How can a nanobody grip a surface where exposed hydrophobic side chains lie among acidic groups and bare backbone? Burying the greasy parts is favorable, but polar groups stripped of water need new partners. The site belongs to a response regulator of citrate/malate metabolism from Haloferacaceae.

Target, possibly a single domain: MERERDKHGQYSSQITLEDVLDVLSSADTPVLTAKHVADALDCSSESARQKLHQLHEEGRVGKMDVGARAVVWWPAE

Starting nanobody: QLQLVESGGGLVQAGGSMRLSCAASRNIGNIPIGWHRQAPGKQRELVAKIIRSITDYADSVKGRFTISRDNTKNTVYLQMNSLKVEDTAVYYCAAESFKENTFYWGQGTQVTVSS

This is the structural model for those sequences.
Amino acid sequence: MERERDKHGQYSSQITLEDVLDVLSSADTPVLTAKHVADALDCSSESARQKLHQLHEEGRVGKMDVGARAVVWWPAE
Amino acid sequence: QLQLVESGGGLVQAGGSMRLSCAASRNIGNIPIGWHRQAPGKQRELVAKIIRSITDYADSVKGRFTISRDNTKNTVYLQMNSLKVEDTAVYYCAAESFKENTFYWGQGTQVTVSS
Repeated sequence: MERERDKHGQYSSQITLEDVLDVLSSADTPVLTAKHVADALDCSSESARQKLHQLHEEGRVGKMDVGARAVVWWPAE
Repeated sequence: QLQLVESGGGLVQAGGSMRLSCAASRNIGNIPIGWHRQAPGKQRELVAKIIRSITDYADSVKGRFTISRDNTKNTVYLQMNSLKVEDTAVYYCAAESFKENTFYWGQGTQVTVSS
């Protein structure tokens, strides 16, 4: 799926919180990384991470550090 | 509210094995569960944690301890093998609920490893 973004940050096809939650909810794996979400939505890891953090602040996804550098995400109940 | 009850602790000789259980009062399928321990005079430290099928361990216990869960019983286990005297501590089960924005602790179970 293609997505366009202009250089001023105005973006008719910007990923949404619901897009991210759908990726998490439909995944075959038990948890996902921000990179996996970004790859699935064809967006930057930064954009995916921003939405994941917002979902986490709203209590809609779980977040856990694994080892020294990895963070995994899953849909909260 | 979530209640956690640890069991399975006691006295064991060095080199031995022991399994701890953490029984939860409700479904914990999407809640990270961890085992922590506190030795006398020391700060409480994370030992192992689990979410769904993903686990992580403190370096000091890797290869000796295994965290697992049985979702049908709302129970998380810590299998401790090759126990050392330095594993002596009170072991606590803990759960983090992002939906409730709170952290739950059990009351702890004593593990004593004798030489």

All structures and binding outcomes here are computed, not measured. Numbering runs sequentially along each chain rather than by an antibody scheme, and residues are the binder's unless assigned to the target. Each candidate is built on and compared with the incumbent, the best design so far.

## Positions 53 and 99

Q: What do Ser53→Asp in CDR2 and Lys99→Arg in CDR3 do?

A: Predicted binding is reduced. Ser53 grazes target Pro30 and Lys99 rests against target Glu77, but the candidate cannot be placed reliably, so the cause is unclear.

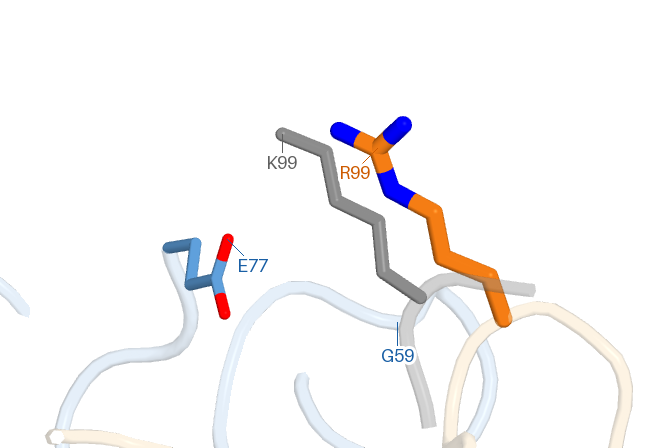
Lys99→Arg near target Gly59 and Glu77, with the old side chain gray, the new orange and target residues blue. Only one of the repeated predictions is pictured each time, with dashes for its possible hydrogen bonds; a bond that most other predictions lack is treated as absent in the text.

## Positions 52, 53 and 99

Q: How about Arg52→Thr and Ser53→Phe in CDR2, with Lys99→Ala?

A: This candidate ranks lower. It replaces Arg52, which hydrogen-bonds to the backbone of target Pro30, and shortens the side chain meeting target Glu77. Without a dependable pose, blame cannot be assigned.

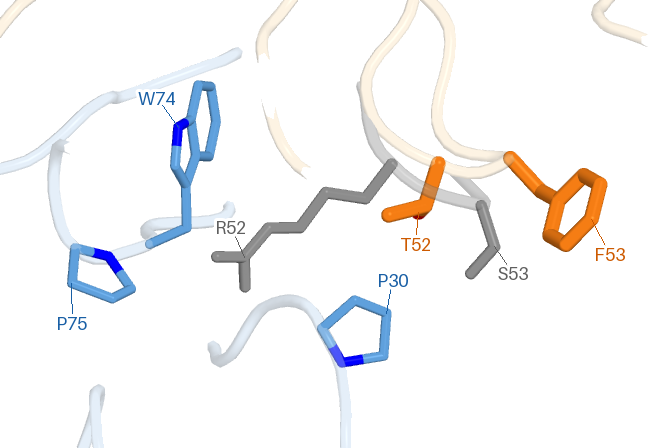
Arg52→Thr and Ser53→Phe beside target Pro30 and Trp74.

## Position 52

Q: What does Arg52→Phe do alone?

A: Predicted binding is improved, and Phe52 joins the incumbent. It gives up the hydrogen bond to target Pro30 but lies against target Pro30, Val31 and Trp74, while Ile54 gains target Val66. An aromatic ring probably suits this nonpolar patch better than a charged group.

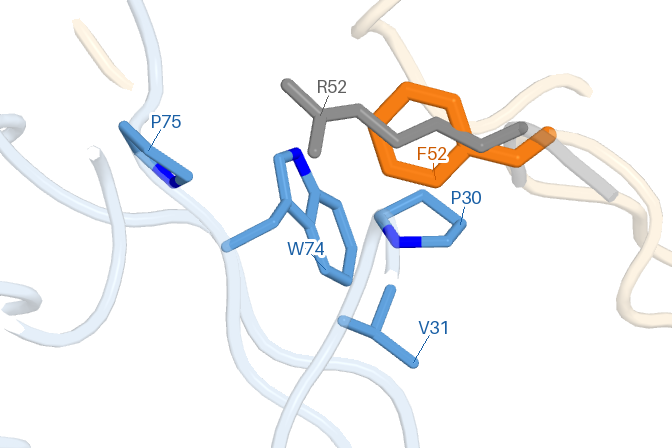
Arg52→Phe with target Pro30, Val31 and Trp74.

## Positions 98 and 101

Q: What follows from Phe98→Ala and Asn101→Arg in CDR3?

A: The pair comes out ahead in the prediction and is kept. Phe98 leans on target His56, Gly62 and Trp74, whereas alanine only skims the surface. Unlike Asn101, Arg101 finds a steady partner, touching target Glu57 and hydrogen-bonding to its backbone. That may outweigh the lost packing, though neither mutation is tested alone.

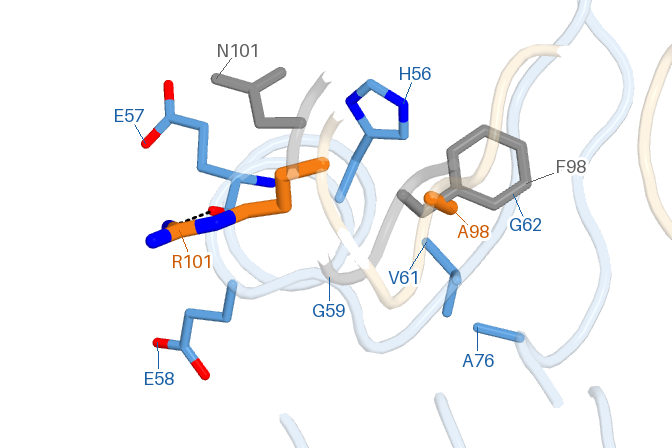
Phe98→Ala and Asn101→Arg near target His56, Glu57 and Gly62.

## Positions 49, 52 and 99

Q: How do Lys49→Met, Phe52→Ile and Lys99→Gln fare?

A: They rank far lower. The incumbent's Lys49 and Lys99 hydrogen-bond to the target backbone at Asp65 and Glu77, respectively. Removing both charges near acidic residues, along with the ring, may be costly, but no reliable pose confirms this.

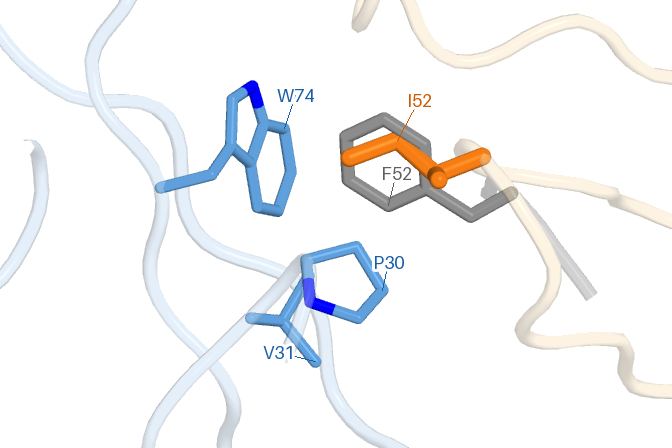
Phe52→Ile beside target Pro30, Val31 and Trp74.

## Positions 52 and 99

Q: What if Phe52→Arg accompanies Lys99→Arg?

A: The predicted effect is strongly negative. Arg52 regains its bond to target Pro30 but abandons target Val31 and Trp74, and Ile54 loses target Val66. Arg99 retains the bond to target Glu77, so lost hydrophobic packing is the likelier cause.

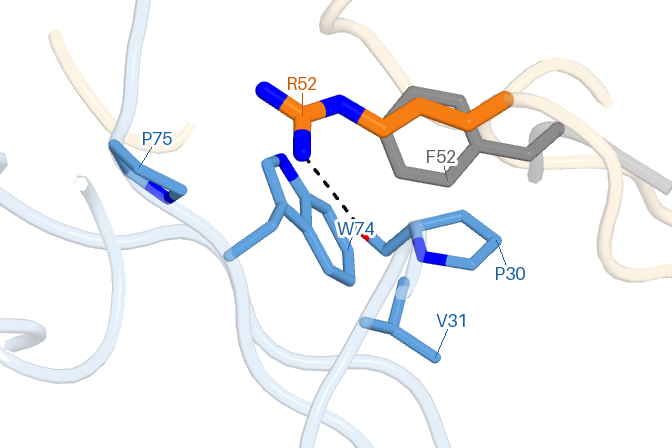
Phe52→Arg with target Pro30, Val31 and Trp74.

## Positions 30 and 33

Q: What comes of Asn30→Leu and Ile33→Val in CDR1?

A: Predicted binding is greatly reduced. Leu30 keeps the main-chain bond to target Trp74 but lacks the amide that bonds to the backbone of target Pro75. Position 33 has no steady contact either way, which points toward the leucine.

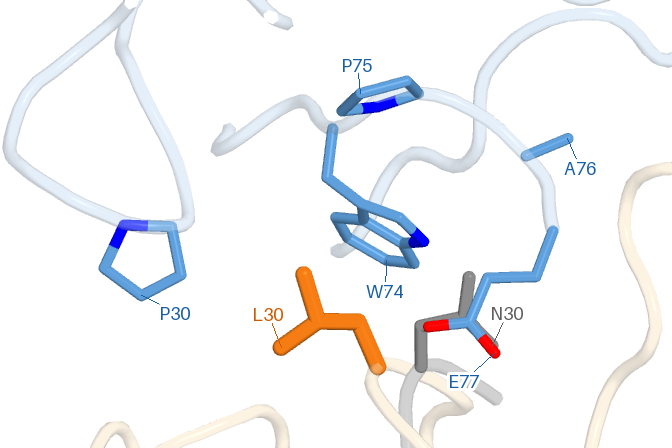
Asn30→Leu near target Trp74, Pro75 and Glu77.

## Positions 26 and 30

Q: And Asn30→Leu with Arg26→Tyr, also in CDR1?

A: This comes out far behind in the prediction. Position 26 stays off the interface. Leu30 finds new contacts, including target Pro30, but the bond to target Pro75 disappears and Phe52 loses target Val31 and Trp74. The new packing apparently cannot compensate.

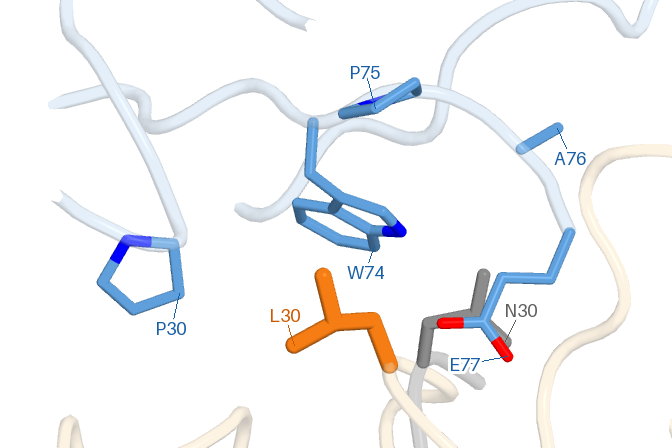
Asn30→Leu with target Pro30, Trp74 and Pro75.

## Positions 31 and 51

Q: Where do Ile31→Pro in CDR1 and Ile51→Leu in CDR2 lead?

A: The candidate ranks lower. Leu51 covers target Met64 and Trp74 as isoleucine does. Pro31 loses a faint touch on target Glu77, and although Pro32 gains target Met64, Asn30 loses its main-chain bond to target Trp74. Proline's rigidity may distort the loop.

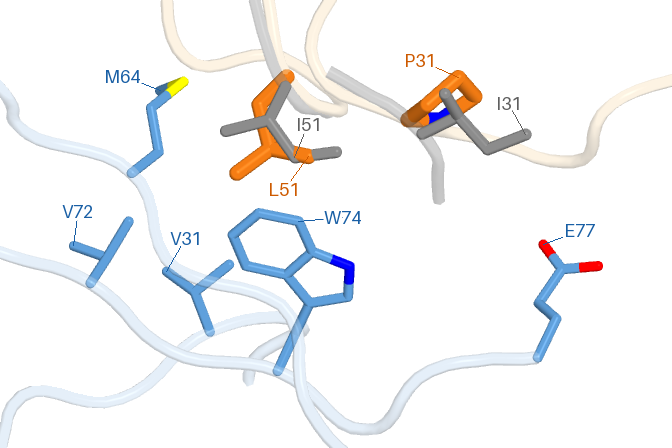
Ile51→Leu and Ile31→Pro near target Met64, Trp74 and Glu77.

## Positions 51 and 98

Q: What about Ile51→Thr with Ala98→Tyr?

A: Predicted binding is sharply reduced, and no trustworthy pose emerges. Threonine would bring a hydroxyl to the nonpolar target Met64 and Trp74, and tyrosine might crowd CDR3, but both explanations are conjecture.

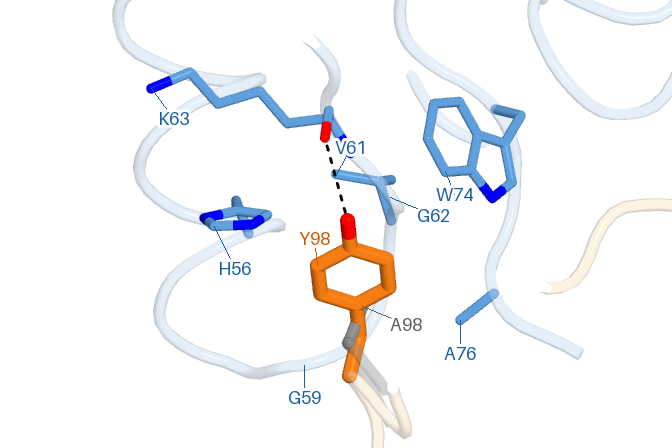
Ala98→Tyr beside target His56, Gly62 and Trp74.

## Positions 29, 33 and 99

Q: What happens with Gly29→Arg and Ile33→Val in CDR1, plus Lys99→Arg?

A: The predicted effect is positive, and all three enter the incumbent. The contacts do not explain it: positions 29 and 33 have no steady partner, and Arg99 keeps the bond to target Glu77 while packing less. Extra positive charge may complement the target's acidic groups.

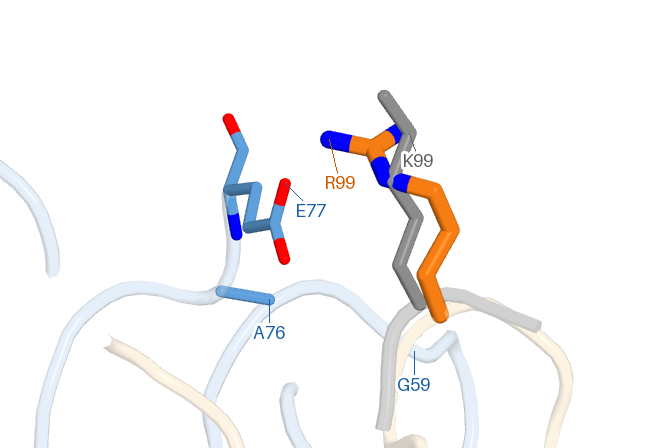
Lys99→Arg near target Ala76 and Glu77.

## Positions 30 and 54

Q: How does Asn30→Tyr do alongside Ile54→Leu in CDR2?

A: The combination ranks far lower. Tyr30 forfeits the bond to target Pro75. Ile54 spans target Val31, Val66 and Val72, whereas leucine reaches only the last. Either loss could matter.

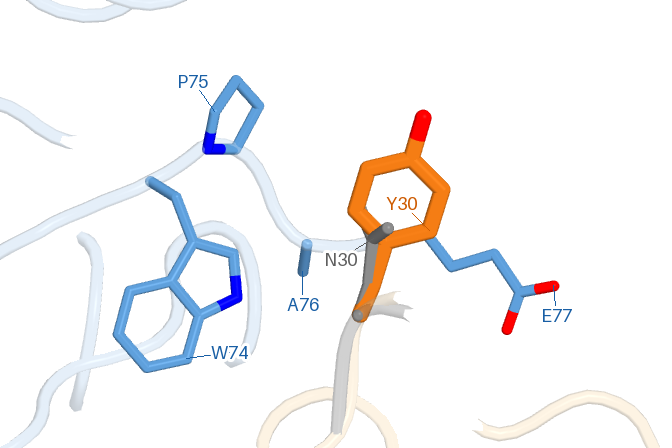
Asn30→Tyr with target Trp74, Pro75 and Glu77.

## Position 54

Q: What does Ile54→Val do by itself?

A: Predicted binding is essentially unchanged, and the incumbent stays. Val54 trades the target's valines for target Met64, suggesting that a smaller branched side chain can find comparable hydrophobic contact.

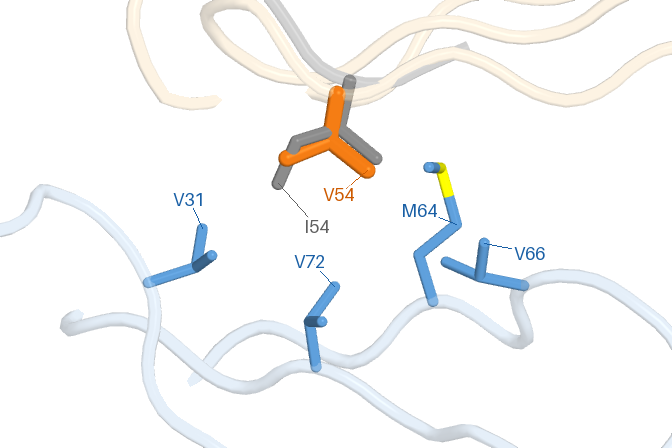
Ile54→Val among target Val31, Met64, Val66 and Val72.

## Positions 30, 32 and 52

Q: What results from Asn30→Leu, Pro32→Leu and Phe52→Arg?

A: The trio finishes far behind in the prediction. Leu32 adds target Met64, but position 30 loses its bond to target Pro75, and position 52 lets go of target Val31 and Trp74. Those familiar losses probably dominate.

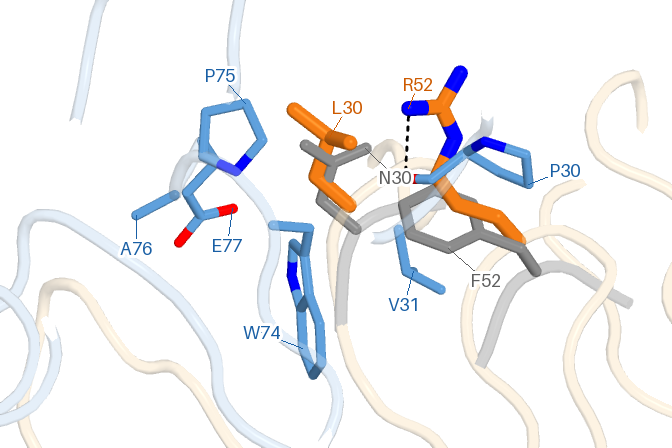
Asn30→Leu and Phe52→Arg near target Val31, Trp74 and Pro75.

## Position 50

Q: What is the effect of Ile50→Trp in CDR2?

A: The predicted effect is strongly negative. Both side chains merely brush target Met64, so the contacts offer no explanation. The bulky indole may disturb the nanobody's own packing.

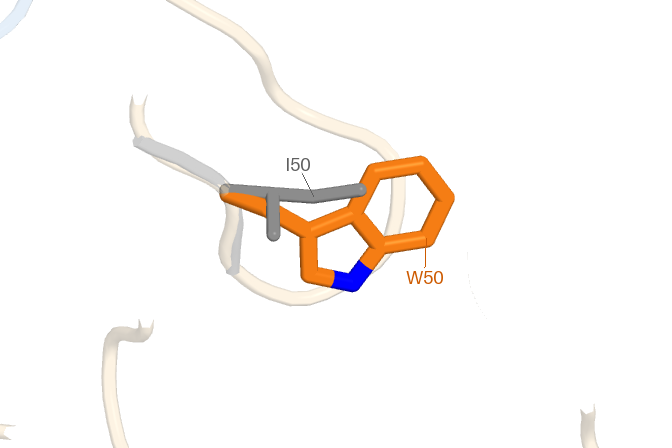
Ile50→Trp, with no target residue close enough to draw.

## Position 98

Q: How does Ala98→Glu compare?

A: It ranks lower. Glutamate presses against target Val61 and Gly62, which alanine only grazes. Partly burying a charge without a partner may cost more than the contact earns.

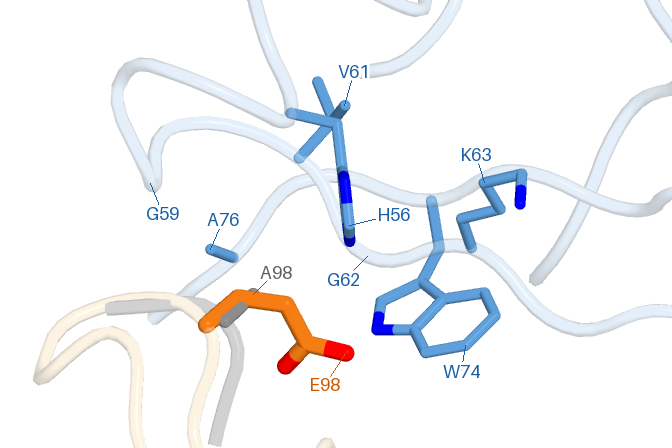
Ala98→Glu beside target Val61 and Gly62.

## Positions 30, 51 and 96

Q: What do Asn30→Arg, Ile51→Val and, in CDR3, Glu96→Arg produce?

A: Predicted binding is reduced. Arg30 preserves asparagine's hydrogen bonds, Val51 still meets target Met64 and Trp74, and Arg96 hardly reaches target His56. The contacts leave this decline unexplained.

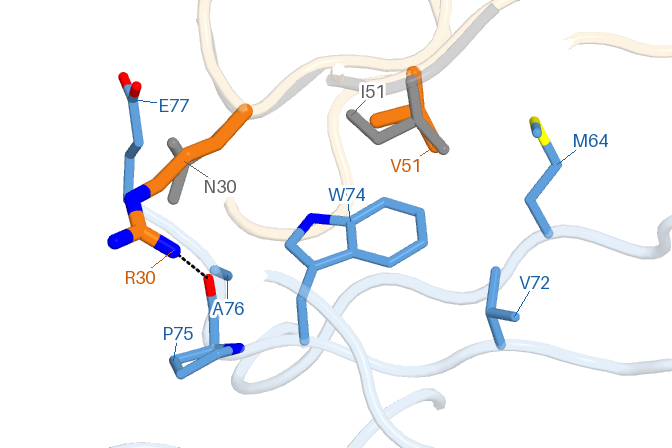
Asn30→Arg and Ile51→Val with target Met64, Trp74 and Pro75.

## Position 101

Q: Where does Arg101→His land?

A: It ranks about level, so Arg101 remains. Histidine keeps the backbone bond to target Glu57 and nestles against target Glu57 and Glu58. Hydrogen bonding may matter more here than a full positive charge.

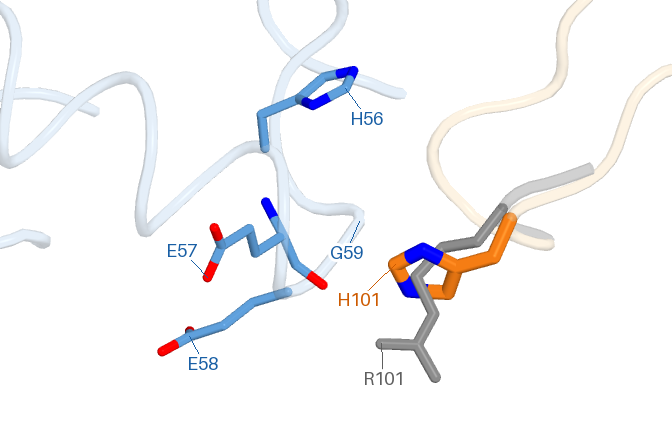
Arg101→His near target Glu57 and Glu58.

## What the predictions favor

The best design carries Gly29→Arg, Ile33→Val, Arg52→Phe, Phe98→Ala, Lys99→Arg and Asn101→Arg. It ranks far higher than the start, and its interface is modelled with confidence.

Final nanobody: QLQLVESGGGLVQAGGSMRLSCAASRNIRNIPVGWHRQAPGKQRELVAKIIFSITDYADSVKGRFTISRDNTKNTVYLQMNSLKVEDTAVYYCAAESARERTFYWGQGTQVTVSS

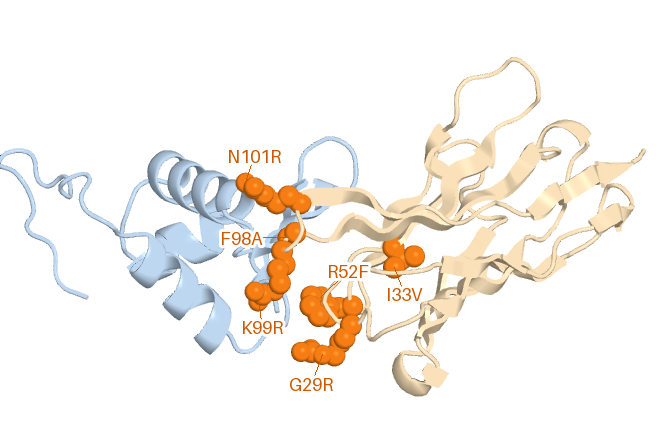
The final complex, with the target pale blue, the binder pale orange and mutated side chains as orange spheres.

The predictions favor a hydrophobic center, with Pro32, Ile51, Phe52 and Ile54 covering target Pro30, Val31, Met64, Val66, Val72 and Trp74. Phenylalanine at 52 is the only gain traced to a single mutation, and position 54 accepts isoleucine or valine.

Around that center, they favor polar side chains that bond to the target's backbone: Asn30 to target Pro75, Lys49 to target Asp65, Asp56 to target Gly67, Arg99 to target Glu77, and arginine or histidine at 101 to target Glu57.

They disfavor arginine at 52, tryptophan at 50 and glutamate in place of the small Ala98. Leucine or tyrosine at 30 and proline at 31 also look best avoided, though that evidence comes only from combined mutations.